Researcher: The target is sirohydrochlorin cobaltochelatase from Candidatus Methanoliparales: MDEDIGLLIVGHGSSLKYNKELVKSAASEFSEEFENVEVGFLNLQEPKIKDGIDKLLEKGVSKIVVFPLFLARGVHTLKDIPRELGLEDGESKGKIKFDGREVDIFYARPIENDKRLAEIALDRIKEAMP
The starting antibody Fv, numbered sequentially along each chain, is: VH: QVQLQESGAEVMKPGASVKISCKATGYPFKWYDIEWMKQRPGGGLEYIGEIDPLSGKPYYNEKFKGKATFTADTSSNTAYMQLSSLTSEDSAVYYCARGSFGLDYWGQGTTLTVSS VL: DIELTQSPATLSVTPGDSVSLSCRASQSIGQVLHWYQQKSHEPPRLLIKYGKTLMSGIPSRFSGSGSGTDFTLSINSVETEDFGMYFCGQDLLELGTFGGGTKLEIK

The predicted pose of the binder on its target:
């Protein structure tokens, strides 16, 4: 992968550890593909989204792809996370200054509708069936 | 190829402190919690607590607050547990383990003997 | 704390027997129960996570069932390498707990 690109994985955050463990597990998998991976949480947990951006900028990246690990679009993915990133309403990319450091932000869609999601869900359904 | 390598067995006097290390290889250390357990002779496992290497934030079982202190060094991929004010009740085998939806990889154990 | 009670404390069997080990939680933990095997002078090894999911490399004679408060580890046709200690553990909340263990020994 391009050394100039950082990946930021954004989780919701929770008072329980499972959201953090899920996001960190995803980060572990993506680190096989990307050299520069960090995580950030919207609520309740560290590191925060801005902390993750800081860590990526300290590594010298000029581009950050932000992936919200959410199942669907909602207020958090449409409003709260873009605001934390400094993106204008409705924009999926932008050139942003962050403490005087300039970076290109690319904001990915959440998982949403995908046959692979249904396949995973079906496995869980089968595990629960009598 | 995931491996957690603990420091070697320790023999200590009452009142001393000891620091046990847990070096991780074969996986990206910062993405997984390190959890610490105590096992006394005759067998029960007791959860001491955990540390998140990403944030450096520890969480302790109430029974071990003031007894155990966790740190993690992401530059050396090593977690540490310090046990203070040792007594004979601290004599046990101590394990570190990787937290990943269950404790999927364990260190080999560090035997601590506290005797006068 | 969520208390886990394992029974029996010791189970003496002959190779080829089939056995069930019980773990009961003091309150519902959903499916957040894991089973570990510990042979003499070795660290524990994760056998089953989330009540029923067999870890890679664990023989299919091991299986798990249950949810809520009552969980069972089953071994169909015990082999000589299966003797040792078995622990259940739960991590529903931030800090986990373990059961007291069941010793599976040769009769």
């Amino acid at each position: 992968m391009d050394e100039d690109i950082g990946l930021l994985i954004v989780g919701h955050g929770s008072s329980l550890k499972y959201n953090k463990e899920l996001v960190k597990s995803a980060a572990s998998e993506f680190s096989e593909e990307f050299e520069n991976v960090e995580v950030g949480f919207l609520n309740l947990q560290e590191p925060k989204i801005k902390d993750g951006i800081d860590k990526l900028l300290e590594k010298g990246v000029s581009k950050i792809v932000v992936f919200p690990l959410f199942l669907a679009r909602g207020v958090h993915t449409l409003k709260d996370i873009p605001r934390e990133l400094g993106l204008e309403d409705g924009e999926s990319k932008g050139k942003i200054k962050f403490d005087g450091r300039e970076v290109d932000i690319f904001y990915a869609r959440p998982i949403e509708n995908d046959k692979r999601l249904a396949e995973i869900a079906l496995d869980r359904i089968k595990e629960a069936m009598p | 190829q995931v491996q957690l390598q603990e420091s070697g067995a320790e023999v200590m006097k009452p009142g001393a402190s000891v620091k046990i290390s847990c070096k991780a290889t074969g996986y990206p250390f910062k993405w997984y919690d390190i959890e610490w357990m105590k096992q006394r002779p005759g067998g029960g496992l007791e959860y001491i607590g955990e540390i998140d290497p990403l944030s450096g934030k520890p969480y302790y079982n109430e029974k071990f607050k003031g007894k155990a202190t966790f740190t993690a060094d992401t530059s050396s991929n090593t977690a540490y547990m310090q046990l203070s004010s040792l007594t004979s009740e601290d004599s046990a085998v101590y394990y570190c383990a990787r937290g990943s939806f269950g404790l999927d990889y364990w260190g080999q154990g560090t035997t601590l003997t506290v005797s006068s | 704390d969520i208390e886990l009670t394992q029974s029996p404390a010791t189970l003496s069997v002959t190779p080829g027997d089939s056995v069930s080990l019980s773990c009961r939680a003091s309150q519902s933990i959903g499916q957040v129960l894991h089973w570990y095997q510990q042979k003499s002078h070795e660290p524990p090894r994760l056998l089953i996570k989330y009540g029923k999911t067999l870890m890679s490399g664990i023989p299919s004679r091991f299986s798990g069932s249950g949810s809520g408060t009552d969980f069972t580890l089953s071994i169909n046709s015990v082999e000589t390498e299966d003797f040792g200690m078995y622990f259940c553990g739960q991590d529903l909340l931030e800090l986990g707990t373990f059961g007291g263990g069941t010793k599976l020994e040769i009769k």

Modeller: All structures and binding outcomes here are computed, not measured.

Researcher: Do heavy-chain Tyr32→His and Phe101→Ser make the antibody stick better?

Modeller: No, predicted binding is worse. In the starting design, Tyr32 in CDR-H1 packs against and hydrogen-bonds to target Ser28, while Phe101 in CDR-H3 rests on target Glu21 and Leu22. The mutant has no reliable pose, but smaller, more polar side chains may cover this helix less well.

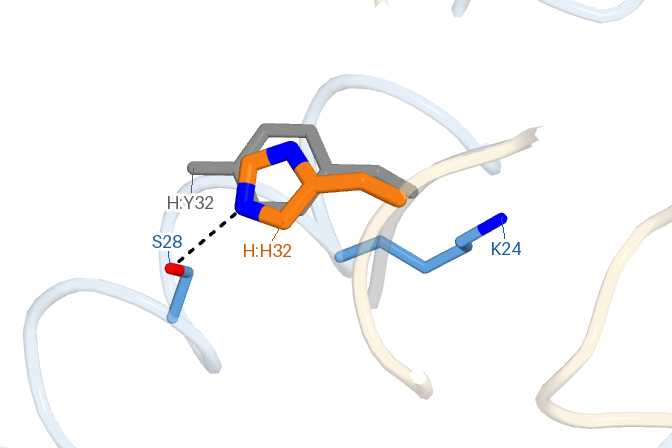
Heavy-chain Tyr32→His near target Lys24 and Ser28, with the old side chain gray, the new one orange and target residues blue. These views use one predicted model apiece and draw its polar contacts as dashes; some don't hold up in repeat predictions, and the text doesn't count them.

Researcher: Would light-chain Asp91→Glu with Leu92→Ile outcompete the starting design?

Modeller: Plausibly not; the predictions look evenly matched. Both CDR-L3 residues start with backbone hydrogen bonds to target Tyr18. Glu91 keeps its bond but sits near the like-charged target Glu21, and Ile92 only grazes the target. New packing by light-chain Val32 on target Tyr18 and light-chain Leu93 on target Leu16 may compensate.

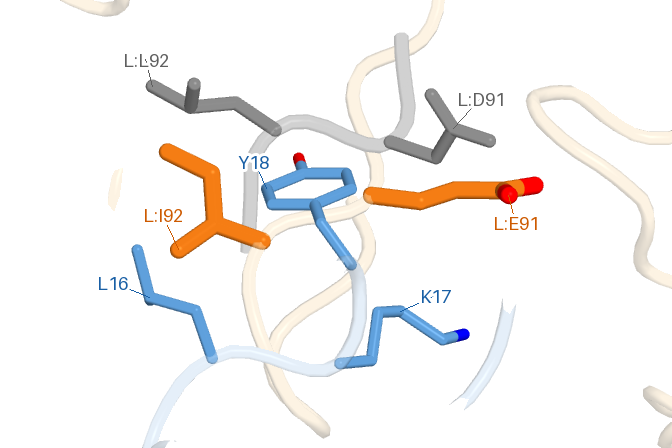
Light-chain Asp91→Glu and Leu92→Ile near target Leu16, Lys17 and Tyr18.

Researcher: Do heavy-chain Phe101→Glu and light-chain Glu94→Leu compromise binding?

Modeller: Yes, severely in the prediction, which leaves the pose uncertain. Glu101 would put an acid where the ring meets target Glu21, inviting repulsion. Leu94 removes a negative charge that lies against target Lys17. Either could be responsible.

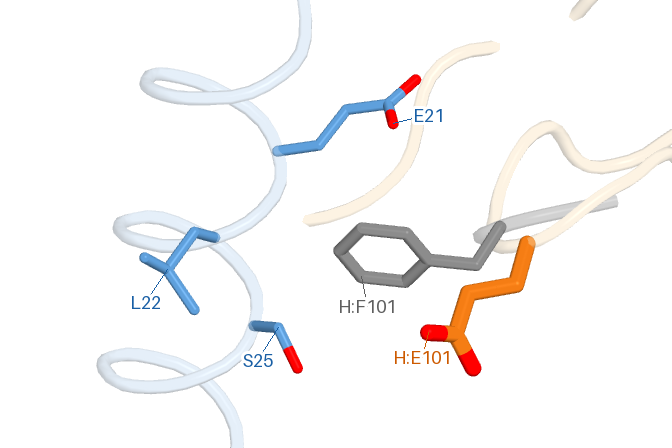
Heavy-chain Phe101→Glu near target Glu21, Leu22 and Ser25.

Researcher: Does binding improve with heavy-chain Tyr32→Leu and light-chain Leu92→Lys?

Modeller: No, it is predicted to be far worse. With no dependable pose, I can only infer why. Leu32 lacks the ring and hydroxyl that meet target Ser28, and Lys92 would bring positive charge to a loop beside target Lys17.

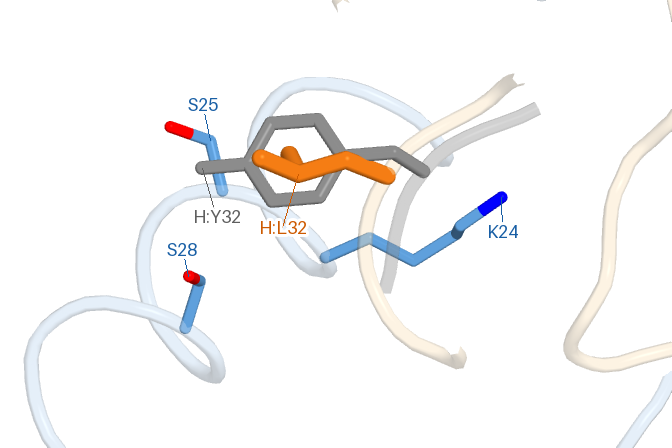
Heavy-chain Tyr32→Leu near target Lys24, Ser25 and Ser28.

Researcher: Would heavy-chain Pro28→Leu with Ser100→Asn beat the starting design?

Modeller: Yes, the prediction suggests it would. Pro28 in CDR-H1 brushes target Ser28, and Leu28 also reaches target Ser31. Ser100 in CDR-H3 has no stable contact, whereas Asn100 grazes target Glu21. These light touches explain little, though heavy-chain Phe101 now also packs on target Tyr18, which may help. Both mutations carry forward in the best design so far.

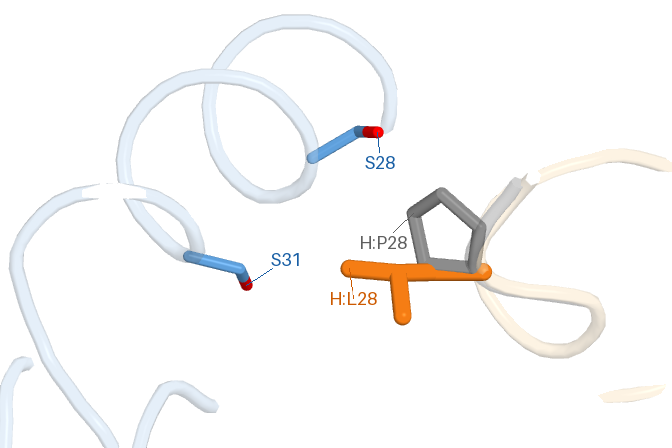
Heavy-chain Pro28→Leu near target Ser28 and Ser31.

Researcher: Do heavy-chain Asp33→Ala and Gly99→Arg, with light-chain Glu94→Trp, weaken that design?

Modeller: No, the mutant is predicted to match it. Ala33 gives up a salt bridge to target Lys24 but escapes the like charge of target Glu21. Arg99 forms a salt bridge to Glu21, which glycine hardly reaches, yet crowds the positive target Lys17. Trp94 packs on Lys17, while heavy-chain Phe101 loses target Tyr18. Gains and losses seem to cancel, and none of these mutations is kept.

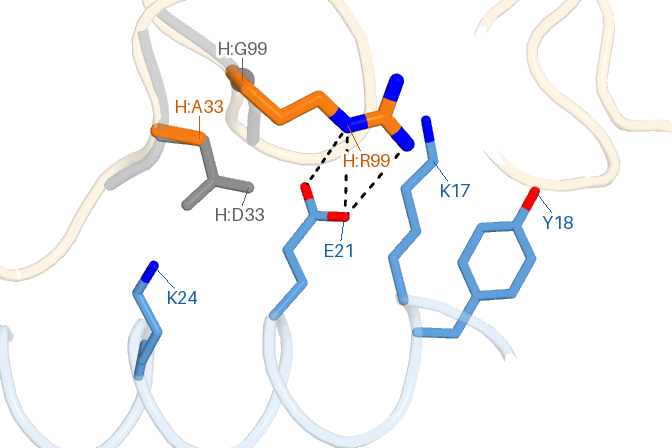
Heavy-chain Gly99→Arg and Asp33→Ala near target Lys17, Tyr18, Glu21 and Lys24.

Researcher: Do heavy-chain Gly99→Ser and light-chain Glu94→Asp tighten binding?

Modeller: Yes, predicted binding improves. Ser99 hydrogen-bonds to target Glu21 without adding charge near target Lys17. The shorter acid at light-chain 94 shifts its faint contact from Lys17 to target Ser15. Heavy-chain Asp33 and Glu35 no longer sit close to Glu21, possibly easing repulsion, although heavy-chain Glu50 loses its salt bridge to Lys17. Both mutations join the best design so far.

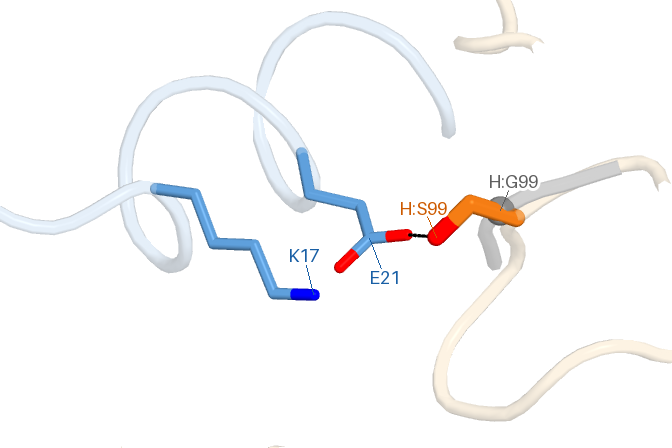
Heavy-chain Gly99→Ser near target Lys17 and Glu21.

Researcher: Would heavy-chain Lys30→Asn and Phe101→Leu, plus light-chain Leu92→Met, outcompete it?

Modeller: No, the mutant is expected to lose badly, and its pose is unresolved. Asn30 cannot replace the lysine's salt bridge to target Glu38. Leu101 is hydrophobic but lacks the flat ring that covers target Glu21 and Leu22. Met92 could in principle keep the backbone bond to target Tyr18, but the effects cannot be separated.

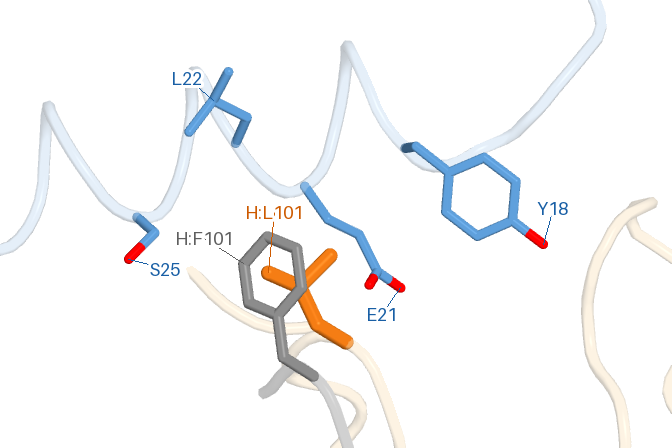
Heavy-chain Phe101→Leu near target Tyr18, Glu21, Leu22 and Ser25.

Researcher: Do heavy-chain Asp33→Glu and Glu50→Gln compromise binding?

Modeller: Yes, the prediction is weaker. The longer Glu33 loses the salt bridge to target Lys24 and approaches the acidic target Glu21. In CDR-H2, Gln50 gives up a faint contact with target Lys17. Alanine at 33 was tolerated in another combination, so a misplaced charge may matter more than the lost bridge.

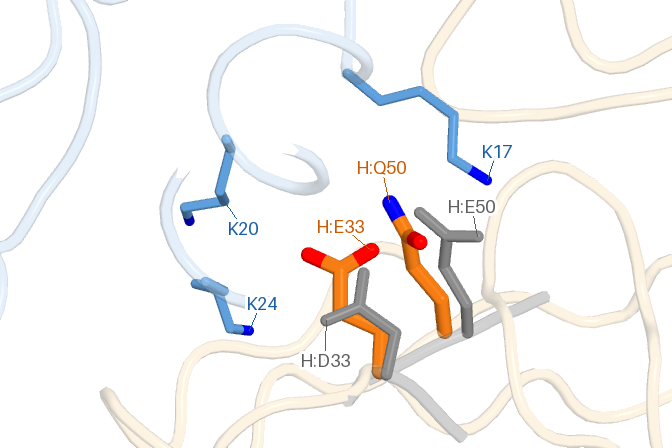
Heavy-chain Asp33→Glu and Glu50→Gln near target Lys17, Lys20 and Lys24.

Researcher: Do heavy-chain Asp52→Ser and light-chain Leu93→Phe help it stick?

Modeller: No, computed binding is far worse, with no trustworthy pose. Asp52 in CDR-H2 forms salt bridges to target Lys20 and Lys24, which neutral serine cannot do. Leu93 has no lasting contact to lose, so I suspect the missing acid, though the added ring could also interfere.

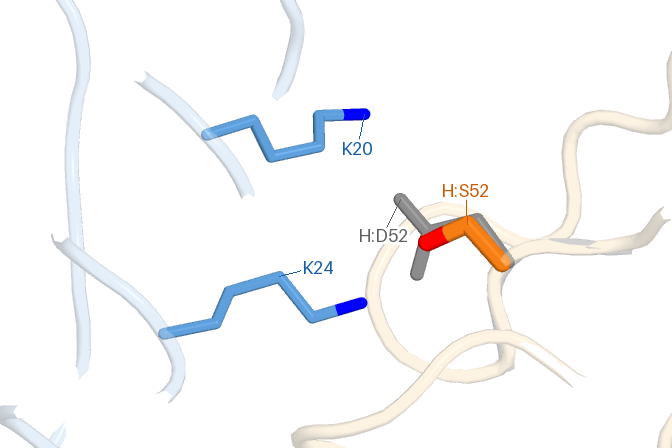
Heavy-chain Asp52→Ser near target Lys20 and Lys24, with the mutant laid onto the earlier design's pose.

Researcher: Would heavy-chain Trp31→Phe and Tyr32→Phe, with light-chain Leu93→Tyr, outcompete the best design so far?

Modeller: Yes, by a wide predicted margin. Phe31 keeps tryptophan's packing on target Ala27, Ser28, Val37 and Val39, where helix meets strand, but releases target Lys24 and Glu38. Phe32 lets go of target Ser25 and stays on Ser28, so the hydroxyl looks dispensable. Tyr93 reaches target Ser15 and Leu16, a loop that leucine did not hold.

Elsewhere, heavy-chain Lys30 gains a hydrogen bond to the target Val37 backbone, and heavy-chain Asp33 a salt bridge to target Lys17, while heavy-chain Asp52 and light-chain Asp91 lose polar contacts. Better fit at both ends of the site may explain the gain, though no mutation is isolated. All three carry forward.

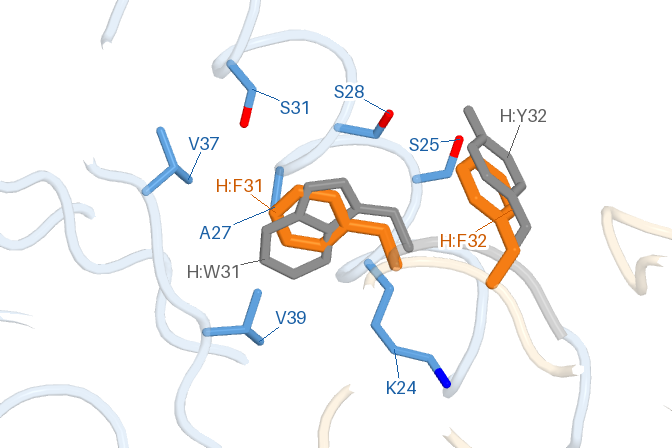
Heavy-chain Trp31→Phe and Tyr32→Phe near target Lys24, Ser25, Ala27, Ser28, Ser31, Val37 and Val39.

Researcher: Do heavy-chain Ser99→Arg and Phe101→Gln, with light-chain Tyr93→Ser, cost any binding?

Modeller: Yes, the predicted loss is large. Arg99 swaps a hydrogen bond to target Glu21 for a salt bridge, again crowding target Lys17. Gln101 keeps the backbone bond to Glu21 but loses the ring's packing on target Tyr18, Glu21, Leu22 and Ser25. Ser93 no longer covers target Ser15 and Leu16. Since Arg99 appeared in a mutant that held even, the missing rings are the likelier cause.

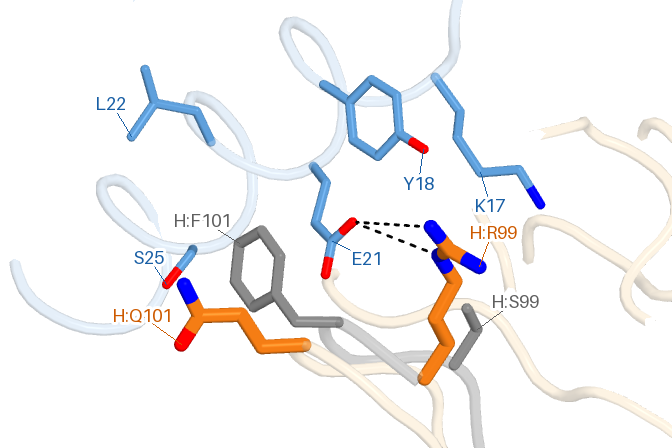
Heavy-chain Phe101→Gln and Ser99→Arg near target Lys17, Tyr18, Glu21, Leu22 and Ser25.

Researcher: Do heavy-chain Phe31→Arg and Glu35→Ala strengthen binding?

Modeller: No, it is modelled as far weaker. Arg31 hydrogen-bonds to target Ser31 and the Val37 backbone but stops packing on target Ala27 and Val39. Ala35 loses the salt bridge to target Lys17, and heavy-chain Asp33 moves from Lys17 to target Lys20. The new polar bonds apparently cannot repay the lost hydrophobic cover and charge pairing.

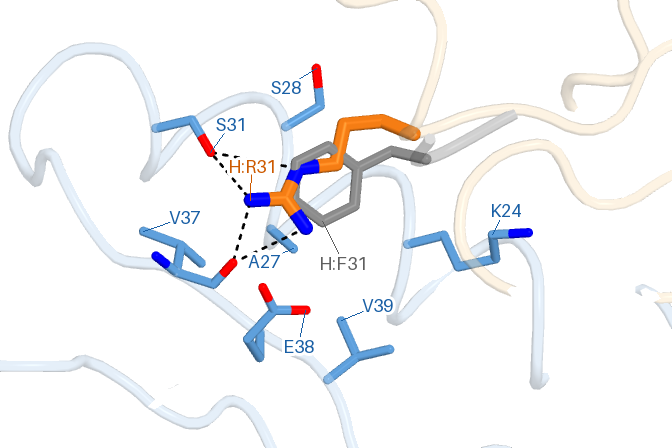
Heavy-chain Phe31→Arg near target Lys24, Ala27, Ser28, Ser31, Val37, Glu38 and Val39.

Researcher: Would light-chain Tyr93→Gln with Asp94→Tyr come out ahead?

Modeller: No, it is predicted to fall far behind. Gln93 holds target Leu16 but loses target Ser15. In the best design so far, Asp94 forms a salt bridge to target Lys20, whereas Tyr94 packs on target Lys17 and hydrogen-bonds to target Gln45. Heavy-chain Asp52 picks up Lys20, but heavy-chain Asp33 loses Lys17. The ring and acid seem better suited to their previous positions.

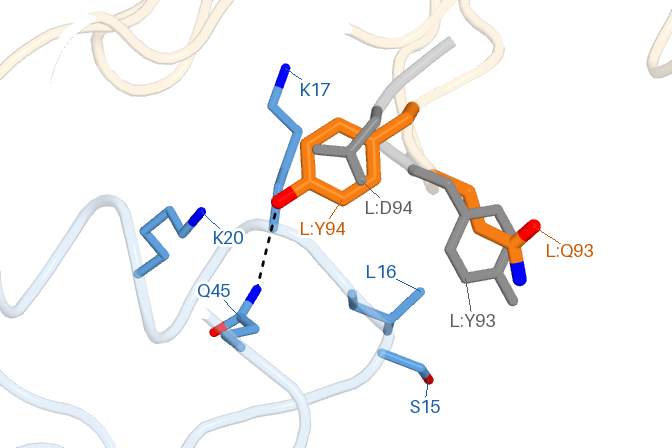
Light-chain Asp94→Tyr and Tyr93→Gln near target Ser15, Leu16, Lys17, Lys20 and Gln45.

Researcher: Do heavy-chain Lys30→Arg and Phe32→Leu compromise binding?

Modeller: Yes, heavily in the prediction, and no convincing pose emerges. Lys30 engages target Glu38 and the Val37 backbone, close to the like-charged target Lys59, and bulkier arginine may fit poorly there. Leu32 again removes the ring against target Ser28. Either could account for the loss.

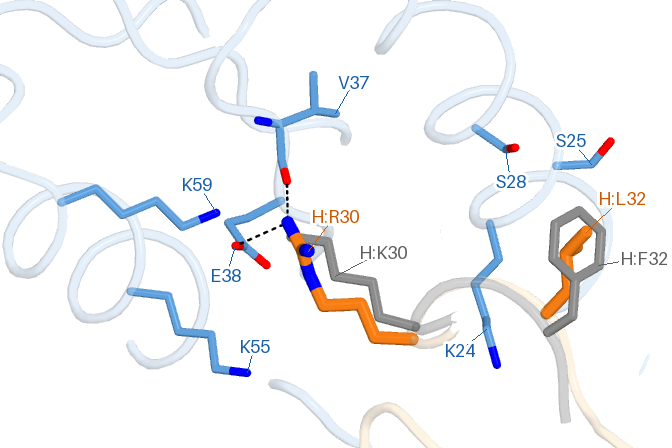
Heavy-chain Lys30→Arg and Phe32→Leu near target Lys24, Ser25, Ser28, Val37, Glu38, Lys55 and Lys59.

Researcher: Do heavy-chain Phe101→His and light-chain Asp94→Gln make it stick better?

Modeller: No, predicted binding is much worse. His101 retains target Tyr18 and Glu21, but its smaller, polar ring misses target Leu22 and Ser25. Gln94 offers target Lys20 only a hydrogen bond in place of a salt bridge and packing. Both probably contribute.

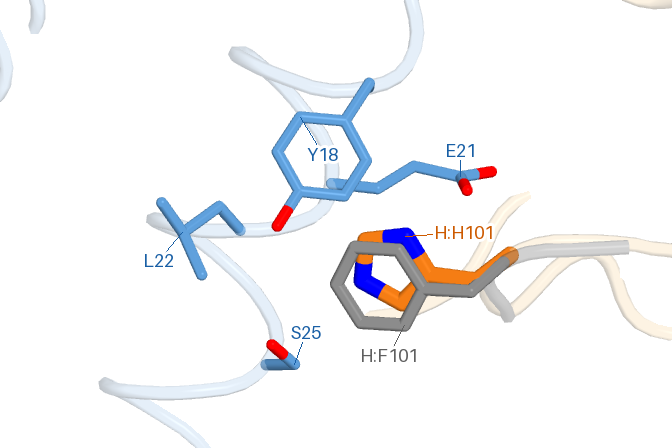
Heavy-chain Phe101→His near target Tyr18, Glu21, Leu22 and Ser25.

Researcher: Which design is best overall?

Modeller: The one carrying heavy-chain Pro28→Leu, Trp31→Phe, Tyr32→Phe, Gly99→Ser and Ser100→Asn, with light-chain Leu93→Tyr and Glu94→Asp. It is predicted to bind far better than the start, with a confidently modelled interface. Its sequence is: VH: QVQLQESGAEVMKPGASVKISCKATGYLFKFFDIEWMKQRPGGGLEYIGEIDPLSGKPYYNEKFKGKATFTADTSSNTAYMQLSSLTSEDSAVYYCARSNFGLDYWGQGTTLTVSS VL: DIELTQSPATLSVTPGDSVSLSCRASQSIGQVLHWYQQKSHEPPRLLIKYGKTLMSGIPSRFSGSGSGTDFTLSINSVETEDFGMYFCGQDLYDLGTFGGGTKLEIK

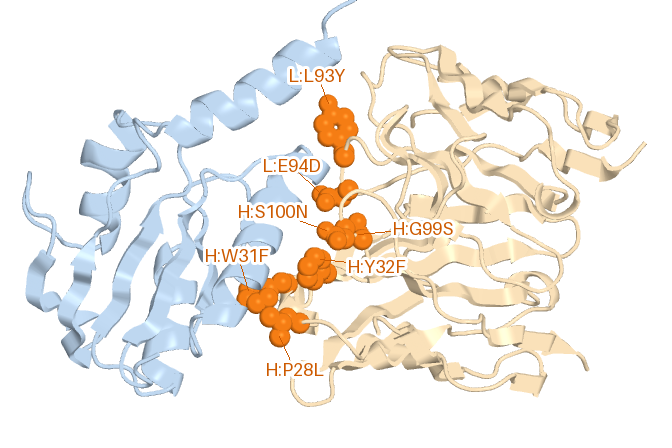
The whole final complex, with the target pale blue, the binder pale orange and side chains that differ from the start as orange spheres.

Researcher: What does this target want from a binder?

Modeller: The predictions favor aromatic packing around a charged center. Heavy-chain Phe101 covers target Tyr18, Glu21, Leu22 and Ser25, and every mutant replacing it fares worse. Heavy-chain Phe31 suits the hydrophobic patch of target Ala27, Val37 and Val39, with phenylalanine or tyrosine at heavy-chain 32 against target Ser28. Light-chain Tyr93 covers target Ser15 and Leu16.

They also favor acids facing the target's Lys17, Lys20 and Lys24, supplied by heavy-chain Asp33, Glu35, Glu50 and Asp52 and light-chain Asp94. Small, neutral heavy-chain Ser99 suits target Glu21, and heavy-chain Lys30 pairs with target Glu38.

They discourage replacing those rings with polar or aliphatic side chains, pushing acids toward target Glu21, and neutralizing heavy-chain Glu35, Asp52 or light-chain Asp94. Because the mutations always come in groups, each single-position preference remains an inference.